# Reshaping a minibinder against a putative aldolase

An aspartate sits on a helix of the target, with two arginines and a lysine of the starting binder gathered around it. Nearby lie a small nonpolar patch of alanine and proline and an acidic loop. The target is the putative 4-hydroxy-4-methyl-2-oxoglutarate aldolase of Methylococcus capsulatus, and the binder is a 66-residue miniprotein.

Target sequence: MEFTTAGLCDQFHGTHPLQIVEPLFRPFGAVSRFHGRITTLKVFEDSVLIRETLAQEVDGRVLVIDGGASHRCALLGGNLARLAADNGWQGIIVYGCVRDSVELGTVPIGIRALHTHPLDSHKRGGGDRDCLITFASVNFRTDHYLYADEDGIVVSEEKLI

Starting binder: DISDEAVKKLAKKYGMSYARAANLRYRIERGKFKKLTEEDKKEKKKMSKEEFLEYFLKNNPDYYKN

Structure prediction before any mutation:
Amino acid sequence: MEFTTAGLCDQFHGTHPLQIVEPLFRPFGAVSRFHGRITTLKVFEDSVLIRETLAQEVDGRVLVIDGGASHRCALLGGNLARLAADNGWQGIIVYGCVRDSVELGTVPIGIRALHTHPLDSHKRGGGDRDCLITFASVNFRTDHYLYADEDGIVVSEEKLI
Amino acid sequence: DISDEAVKKLAKKYGMSYARAANLRYRIERGKFKKLTEEDKKEKKKMSKEEFLEYFLKNNPDYYKN
Repeated sequence: MEFTTAGLCDQFHGTHPLQIVEPLFRPFGAVSRFHGRITTLKVFEDSVLIRETLAQEVDGRVLVIDGGASHRCALLGGNLARLAADNGWQGIIVYGCVRDSVELGTVPIGIRALHTHPLDSHKRGGGDRDCLITFASVNFRTDHYLYADEDGIVVSEEKLI
Repeated sequence: DISDEAVKKLAKKYGMSYARAANLRYRIERGKFKKLTEEDKKEKKKMSKEEFLEYFLKNNPDYYKN
């Protein structure tokens, strides 16, 4: 299942409803090229629902988190990244911040985030699962498909590979 | 432990991404594979971690064909 996001754009842009994520994200995690079916979350400065979701065993899904682009705390750190890898997640896209960036680089999943922040998030609970989330010019829906590499991220309702 | 070279070879052989194969290696090495049957657990004890990774892929095509 070899791909590049540039190659997918060449093949499908203009002939399929392909969405292209704006280049806002920095790479983390040990894996730079990954793909999977999307699970969506919407949270704000709180990681309880993130932990609950990542604790579910999955077959190579990608978690897409709308954190409201908060720059005030991290939604994901080393413990949650390892939990994700332990449960078969292929990647995590964070519209917000992460921490433990060196440790994240040892975990064999793809991680994308806006920036780092050393402060942990709240543990109050709350947020929405499997909802439509919109950021970076893309609508993300659970069970749509995400493809990421060094050049970017593309999203499609249909499986491309 | 399972080498990166072995992971790349198995990923190509079974038509899966390196990312999926690397994650599978990680879970096998840490013992974090909740979906193993009792037969799988017995077979795991009889072989190396690399041999078990290939055994798992052979017996679980749905893991990499979707």

Nothing here is measured at the bench: structures and effects on binding alike are computed.

The aspartate is target D86, and the binder meets this site mainly through its second helix. Binder R27, R30 and K32 surround the aspartate, while binder Y26 lies against target A85 and P108. Each round makes one or more changes to the baseline, the best binder so far.

## Round 1: Y26R

What happens when a flexible, charged arginine replaces the tyrosine in helix 2?

Result: Y26R is predicted to impair binding. The tyrosine ring rests on target A85 and P108, whereas the arginine variant cannot be placed reliably on the target. A charged chain is probably a poor substitute for a ring on this nonpolar patch. The baseline keeps Y26.

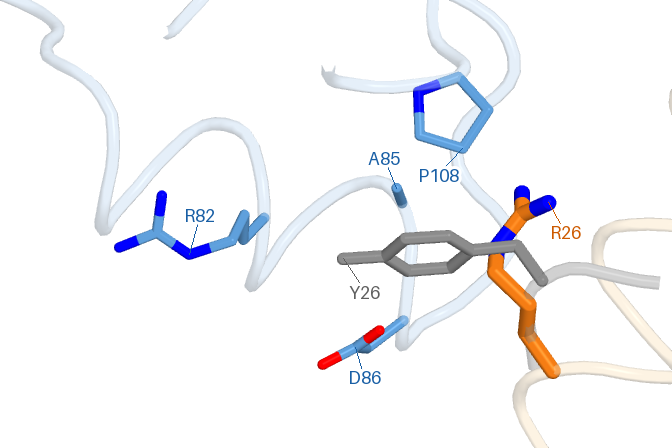
Y26R, with the old side chain in gray, the new one in orange, and target R82, A85, D86 and P108 in blue. Here and below, any dashes link polar atoms that lie close in one sampled model; only those that persist from model to model count as bonds in the text.

## Round 2: N23L, N60H and D62E

How does a leucine in helix 2 fare alongside a histidine and a glutamate in loop positions?

Result: Computed binding goes up, and all three changes enter the baseline. Binder N23 hydrogen-bonds to the backbone of target A85; leucine gives up that bond and nestles against target A85, G88 and Q90. Nearby, binder A19 takes over from R20 in making a backbone hydrogen bond to target Q90, and R20 gains a salt bridge to target D59. Binder positions 60 and 62 have no lasting target contact before or after, so leucine is the likeliest contributor, though this round does not isolate it.

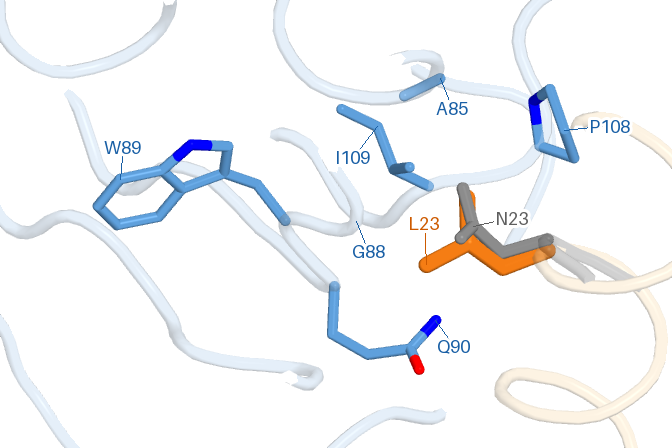
N23L among target A85, G88, W89, Q90, P108 and I109.

## Round 3: R30N

What follows from trading an arginine in helix 2 for a short, neutral asparagine?

Result: R30N leaves computed binding about the same. The salt bridge to target D86 disappears, as does the one between binder R20 and target D59, while binder G15, M16 and Y18 gain backbone hydrogen bonds with target M1 or E2. These shifts may offset one another, or the bridge from R30 may be worth little. The baseline stands.

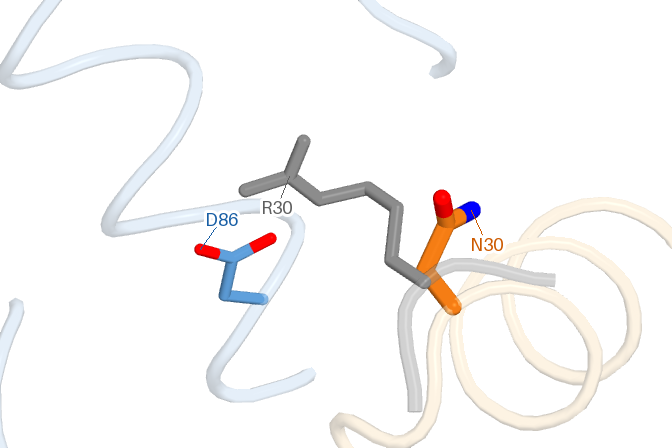
R30N beside target D86.

## Round 4: I2V

Does it matter if a loop side chain near the binder's N-terminus is one carbon smaller?

Result: I2V is predicted to improve binding and is carried forward. Neither side chain holds a steady contact with the target. Elsewhere, binder R20 loses its packing against target D59, and binder N66 its backbone hydrogen bond to target K159. The contacts do not explain the gain.

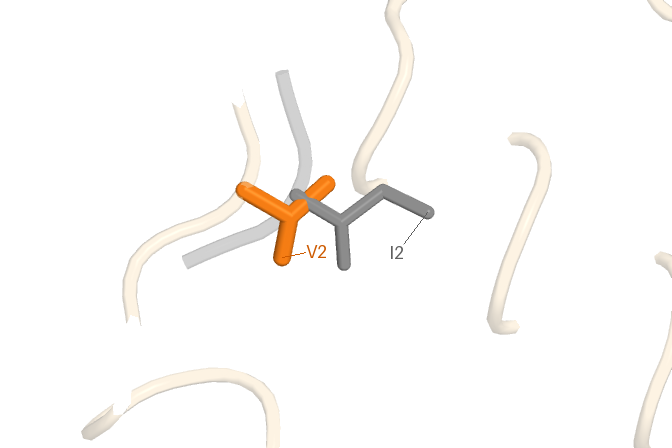
I2V, with no target residue near enough to draw.

## Round 5: Y26W

How does the design respond when tyrosine gives way to the double ring of tryptophan?

Result: With Y26W, computed binding goes up. The tryptophan keeps the packing on target A85 and P108, extends it to target R82, and adds a hydrogen bond to target D86. An indole offers both a broad face and an NH donor, which plausibly suits a nonpolar patch with an acid at its edge. W26 joins the baseline.

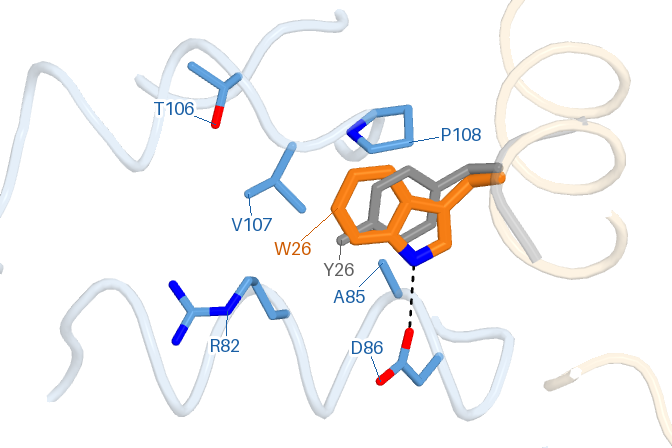
Y26W with target R82, A85, D86, T106, V107 and P108.

## Round 6: D1M, K44L and F56Y

What is the effect of an N-terminal methionine, a leucine in helix 3 and a tyrosine in helix 4?

Result: Together they are predicted to improve binding, and the baseline takes all three. None of these positions engages the target steadily, with either the old residue or the new. An effect on the binder's own fold is possible, but the contacts offer no explanation and no single change can be credited.

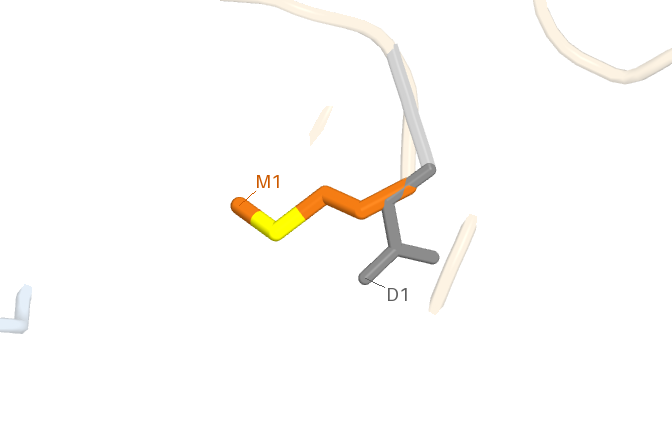
D1M, with no target residue within drawing range.

## Round 7: G15I

What if a branched isoleucine replaces the glycine in the loop before helix 2?

Result: G15I makes no appreciable difference to computed binding. Isoleucine only grazes target M1, just as glycine does, although binder Y18 now leans on target V31. The added bulk seems to find little to hold. G15 stays.

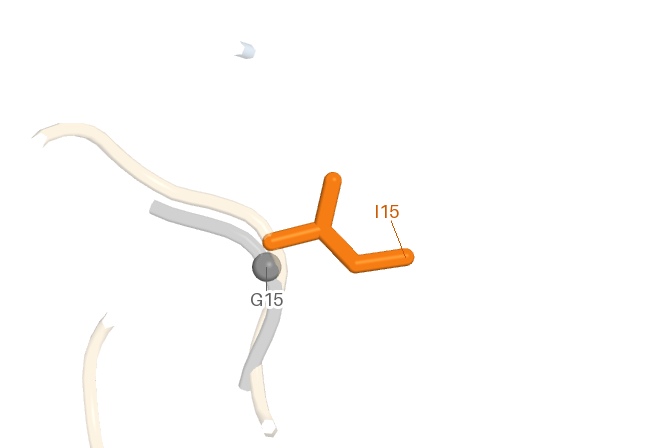
G15I, with no target residue close enough to appear.

## Round 8: A19H, W26V and N66D

How do a histidine and a valine in helix 2 combine with a C-terminal aspartate?

Result: Computed binding goes down sharply. In the baseline, the backbone of binder A19 hydrogen-bonds to target Q90, and binder N66 brushes target K159 and I161. Binder W26 covers target R82, A85, V107 and P108 while bonding to D86. The variant has no dependable docked position, so its contacts are unknown. Losing the indole is a reasonable suspect, but so is crowding by the histidine. None of the changes is kept.

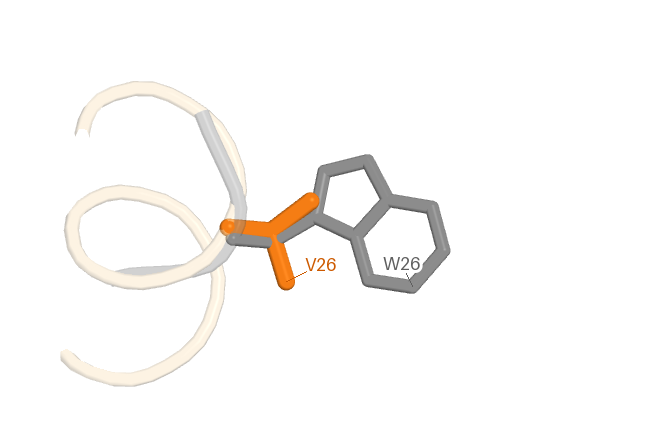
W26V, with the old binder laid onto the new pose and no target residue near enough to draw.

## Round 9: L23N

What happens when position 23 alone returns to asparagine?

Result: L23N is predicted to impair binding, so leucine stays. Asparagine recovers the hydrogen bond to the backbone of target A85, but of leucine's packing partners it retains only target G88. Binder W26 also slips off target R82 and V107, and binder R27 loses its salt bridge to target E57. This reversal isolates leucine's value: nonpolar bulk appears to serve better here than a polar bond, perhaps partly by seating its neighbours.

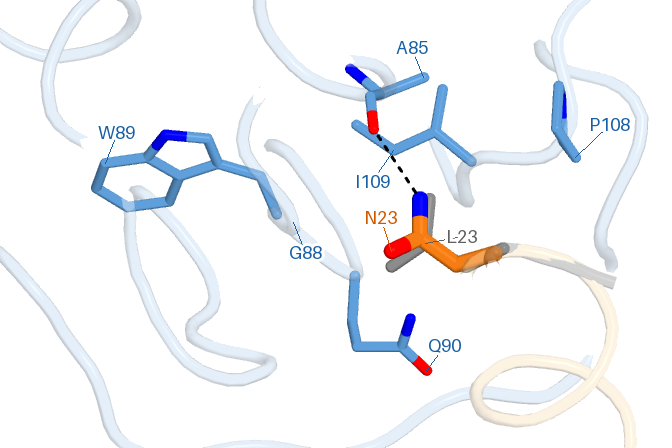
L23N with target A85, G88, W89, Q90, P108 and I109.

## Round 10: N66W

What does a tryptophan do at the binder's C-terminus?

Result: Computed binding holds roughly level with N66W. Where asparagine skims target K159 and I161, tryptophan packs against both, reaches target M1 and hydrogen-bonds to the backbone of I161. Chain ends are often mobile, which may be why the extra contact brings no clear benefit. The baseline keeps N66.

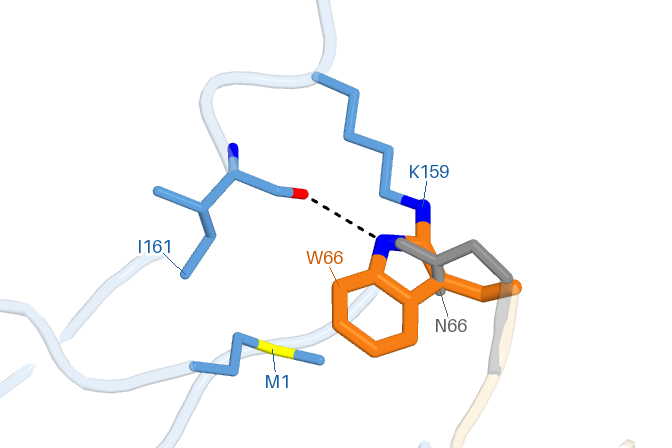
N66W beside target M1, K159 and I161.

## Round 11: G15F

How does an aromatic ring fare in place of the loop glycine?

Result: G15F is predicted to leave binding essentially unchanged and is not adopted. A glancing contact with target M1 becomes one with target E2, and binder S17 and N66 gain backbone hydrogen bonds to target E2 and K159, respectively. As with isoleucine, the side chain seems too peripheral to matter.

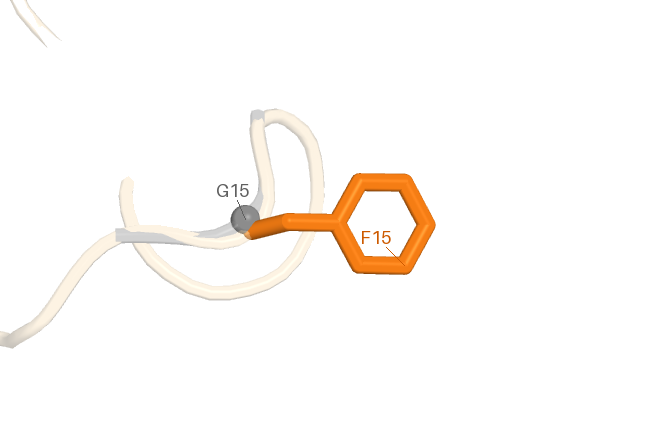
G15F, with no target residue close enough to show.

## Round 12: W26F

What follows if position 26 stays aromatic but becomes phenylalanine?

Result: W26F is predicted to impair binding severely. The smaller ring still lies on target A85 and P108, but it misses target R82 and V107 and cannot donate a hydrogen bond to target D86. Binder L23 also loses target Q90, and binder R30 comes close to the like charge of target R82. An aromatic ring alone is apparently not enough; the indole's reach and donor probably both count. W26 remains.

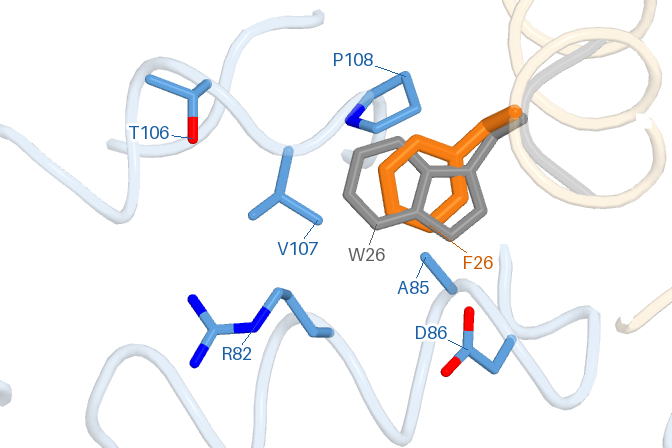
W26F with target R82, A85, D86, T106, V107 and P108.

## Round 13: K32N

What is the effect of swapping a lysine for asparagine in the loop after helix 2?

Result: Computed binding goes down with K32N. Lysine packs against target D86, and asparagine keeps that contact and even adds a hydrogen bond. However, a positive charge is removed from beside the acid, and binder R30 approaches the positive target R82. Less favorable electrostatics may outweigh the new bond. The baseline keeps K32.

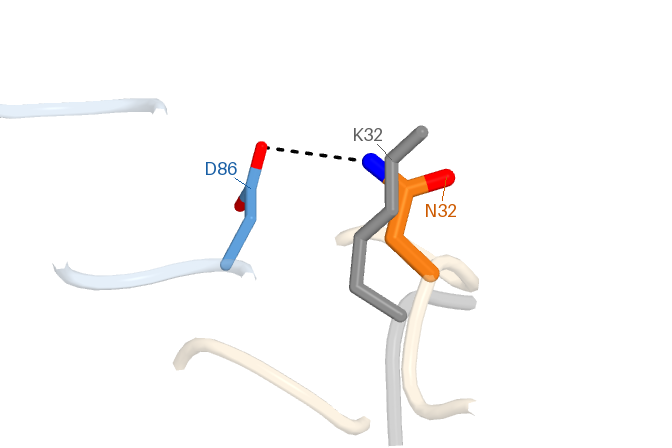
K32N next to target D86.

## Round 14: M16A, L23N and W26Y

How does the binder fare with a loop alanine and the starting residues at positions 23 and 26?

Result: The combination brings a large drop in computed binding and is set aside. Binder A16 loses methionine's faint contact with target M1 and E2. Binder N23 trades leucine's packing for a bond to the backbone of target A85, and binder Y26 reaches only target A85 and P108. The links from binder A19 to target Q90 and from binder R20 to target D59 also vanish. Earlier single changes favor both L23 and W26, so their joint loss probably explains much of the drop, while the share of M16A is unknown.

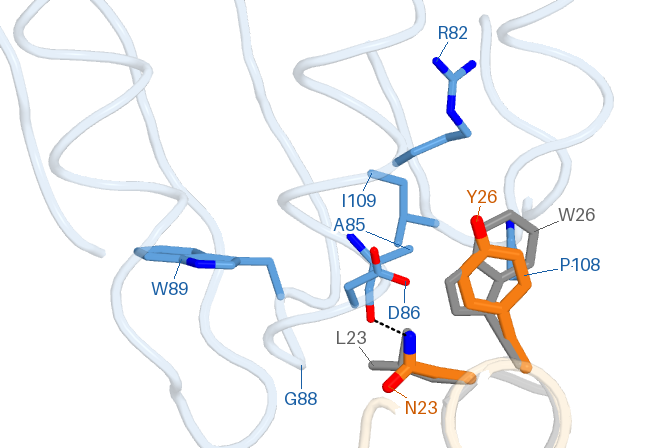
W26Y and L23N with target residues including R82, A85, D86, G88 and P108.

## Round 15: S17M, L23Q and R27F

What comes of a loop methionine together with a glutamine and a phenylalanine in helix 2?

Result: These changes are predicted to impair binding greatly, and the baseline stands. Binder M17 packs on target M1, F3, R33 and H35, where serine hardly meets the target. Binder Q23 replaces leucine's packing with hydrogen bonds to target Q90 and the backbone of target G88. Binder F27 still touches target D86 and G88, but lacks arginine's salt bridge to target E57 and its bond to the backbone of D86. Positions 23 and 27 may both have unsuitable chemistry, though their effects cannot be separated.

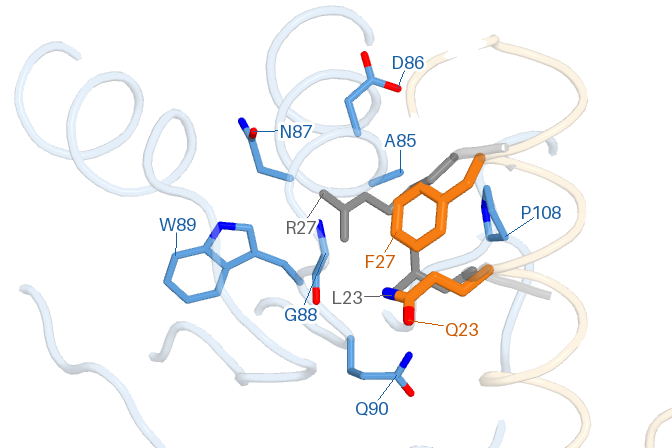
R27F and L23Q with target residues including A85, D86, N87, G88 and Q90.

## Round 16: W26L, R27Y and R30Y

What happens when helix 2 presents a leucine and two tyrosines?

Result: Computed binding goes down steeply, and the changes are dropped. They remove the indole that bonds to target D86, along with the arginines that pair with target E57 and D86. No trustworthy pose emerges, so new contacts cannot be read. Since R30 tolerates asparagine, positions 26 and 27 are the stronger suspects, but tyrosine at position 30 is not tested alone.

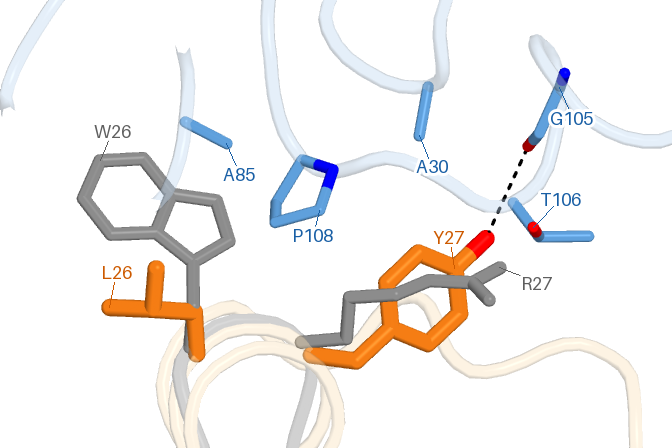
R27Y and W26L, with the old binder laid onto the new pose, near target A30, A85, G105, T106 and P108.

## The final design

The best design is the baseline from round 6, which carries D1M, I2V, N23L, Y26W, K44L, F56Y, N60H and D62E. Its computed binding is far better than that of the starting binder, and its interface is modelled with confidence.

Final binder: MVSDEAVKKLAKKYGMSYARAALLRWRIERGKFKKLTEEDKKELKKMSKEEFLEYYLKNHPEYYKN

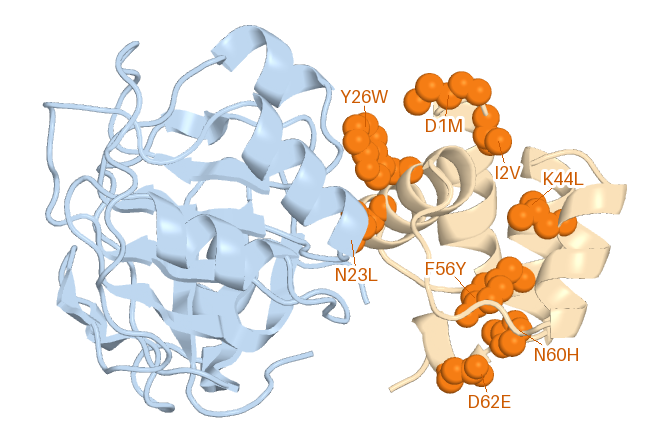
The whole final complex, with the target in pale blue, the binder in pale orange and side chains that differ from the start as orange spheres.

## What this target wants from a binder

The predictions favor an interface carried by helix 2. At binder position 26 they prefer tryptophan, which spans target R82, A85, V107 and P108 and hydrogen-bonds to target D86. At position 23 they prefer a nonpolar leucine against target A85, G88 and Q90.

Around this core, the favored design sets positive side chains against the target's acids. Binder K32 beside target D86 outperforms asparagine. Binder R27, paired with target E57, looks worth keeping, although it is only replaced in combination with other changes. Binder R20 and K35 pair with target D59 but are not tested, and R30 can become asparagine at little predicted cost.

Extra bulk at binder positions 15 and 66 brings no clear predicted gain, while some changes away from the interface help for reasons the contacts do not reveal. The predictions argue against a smaller or charged residue at position 26, against exchanging packing for hydrogen bonds at position 23, and, more tentatively, against removing the positive charges at positions 27 and 32.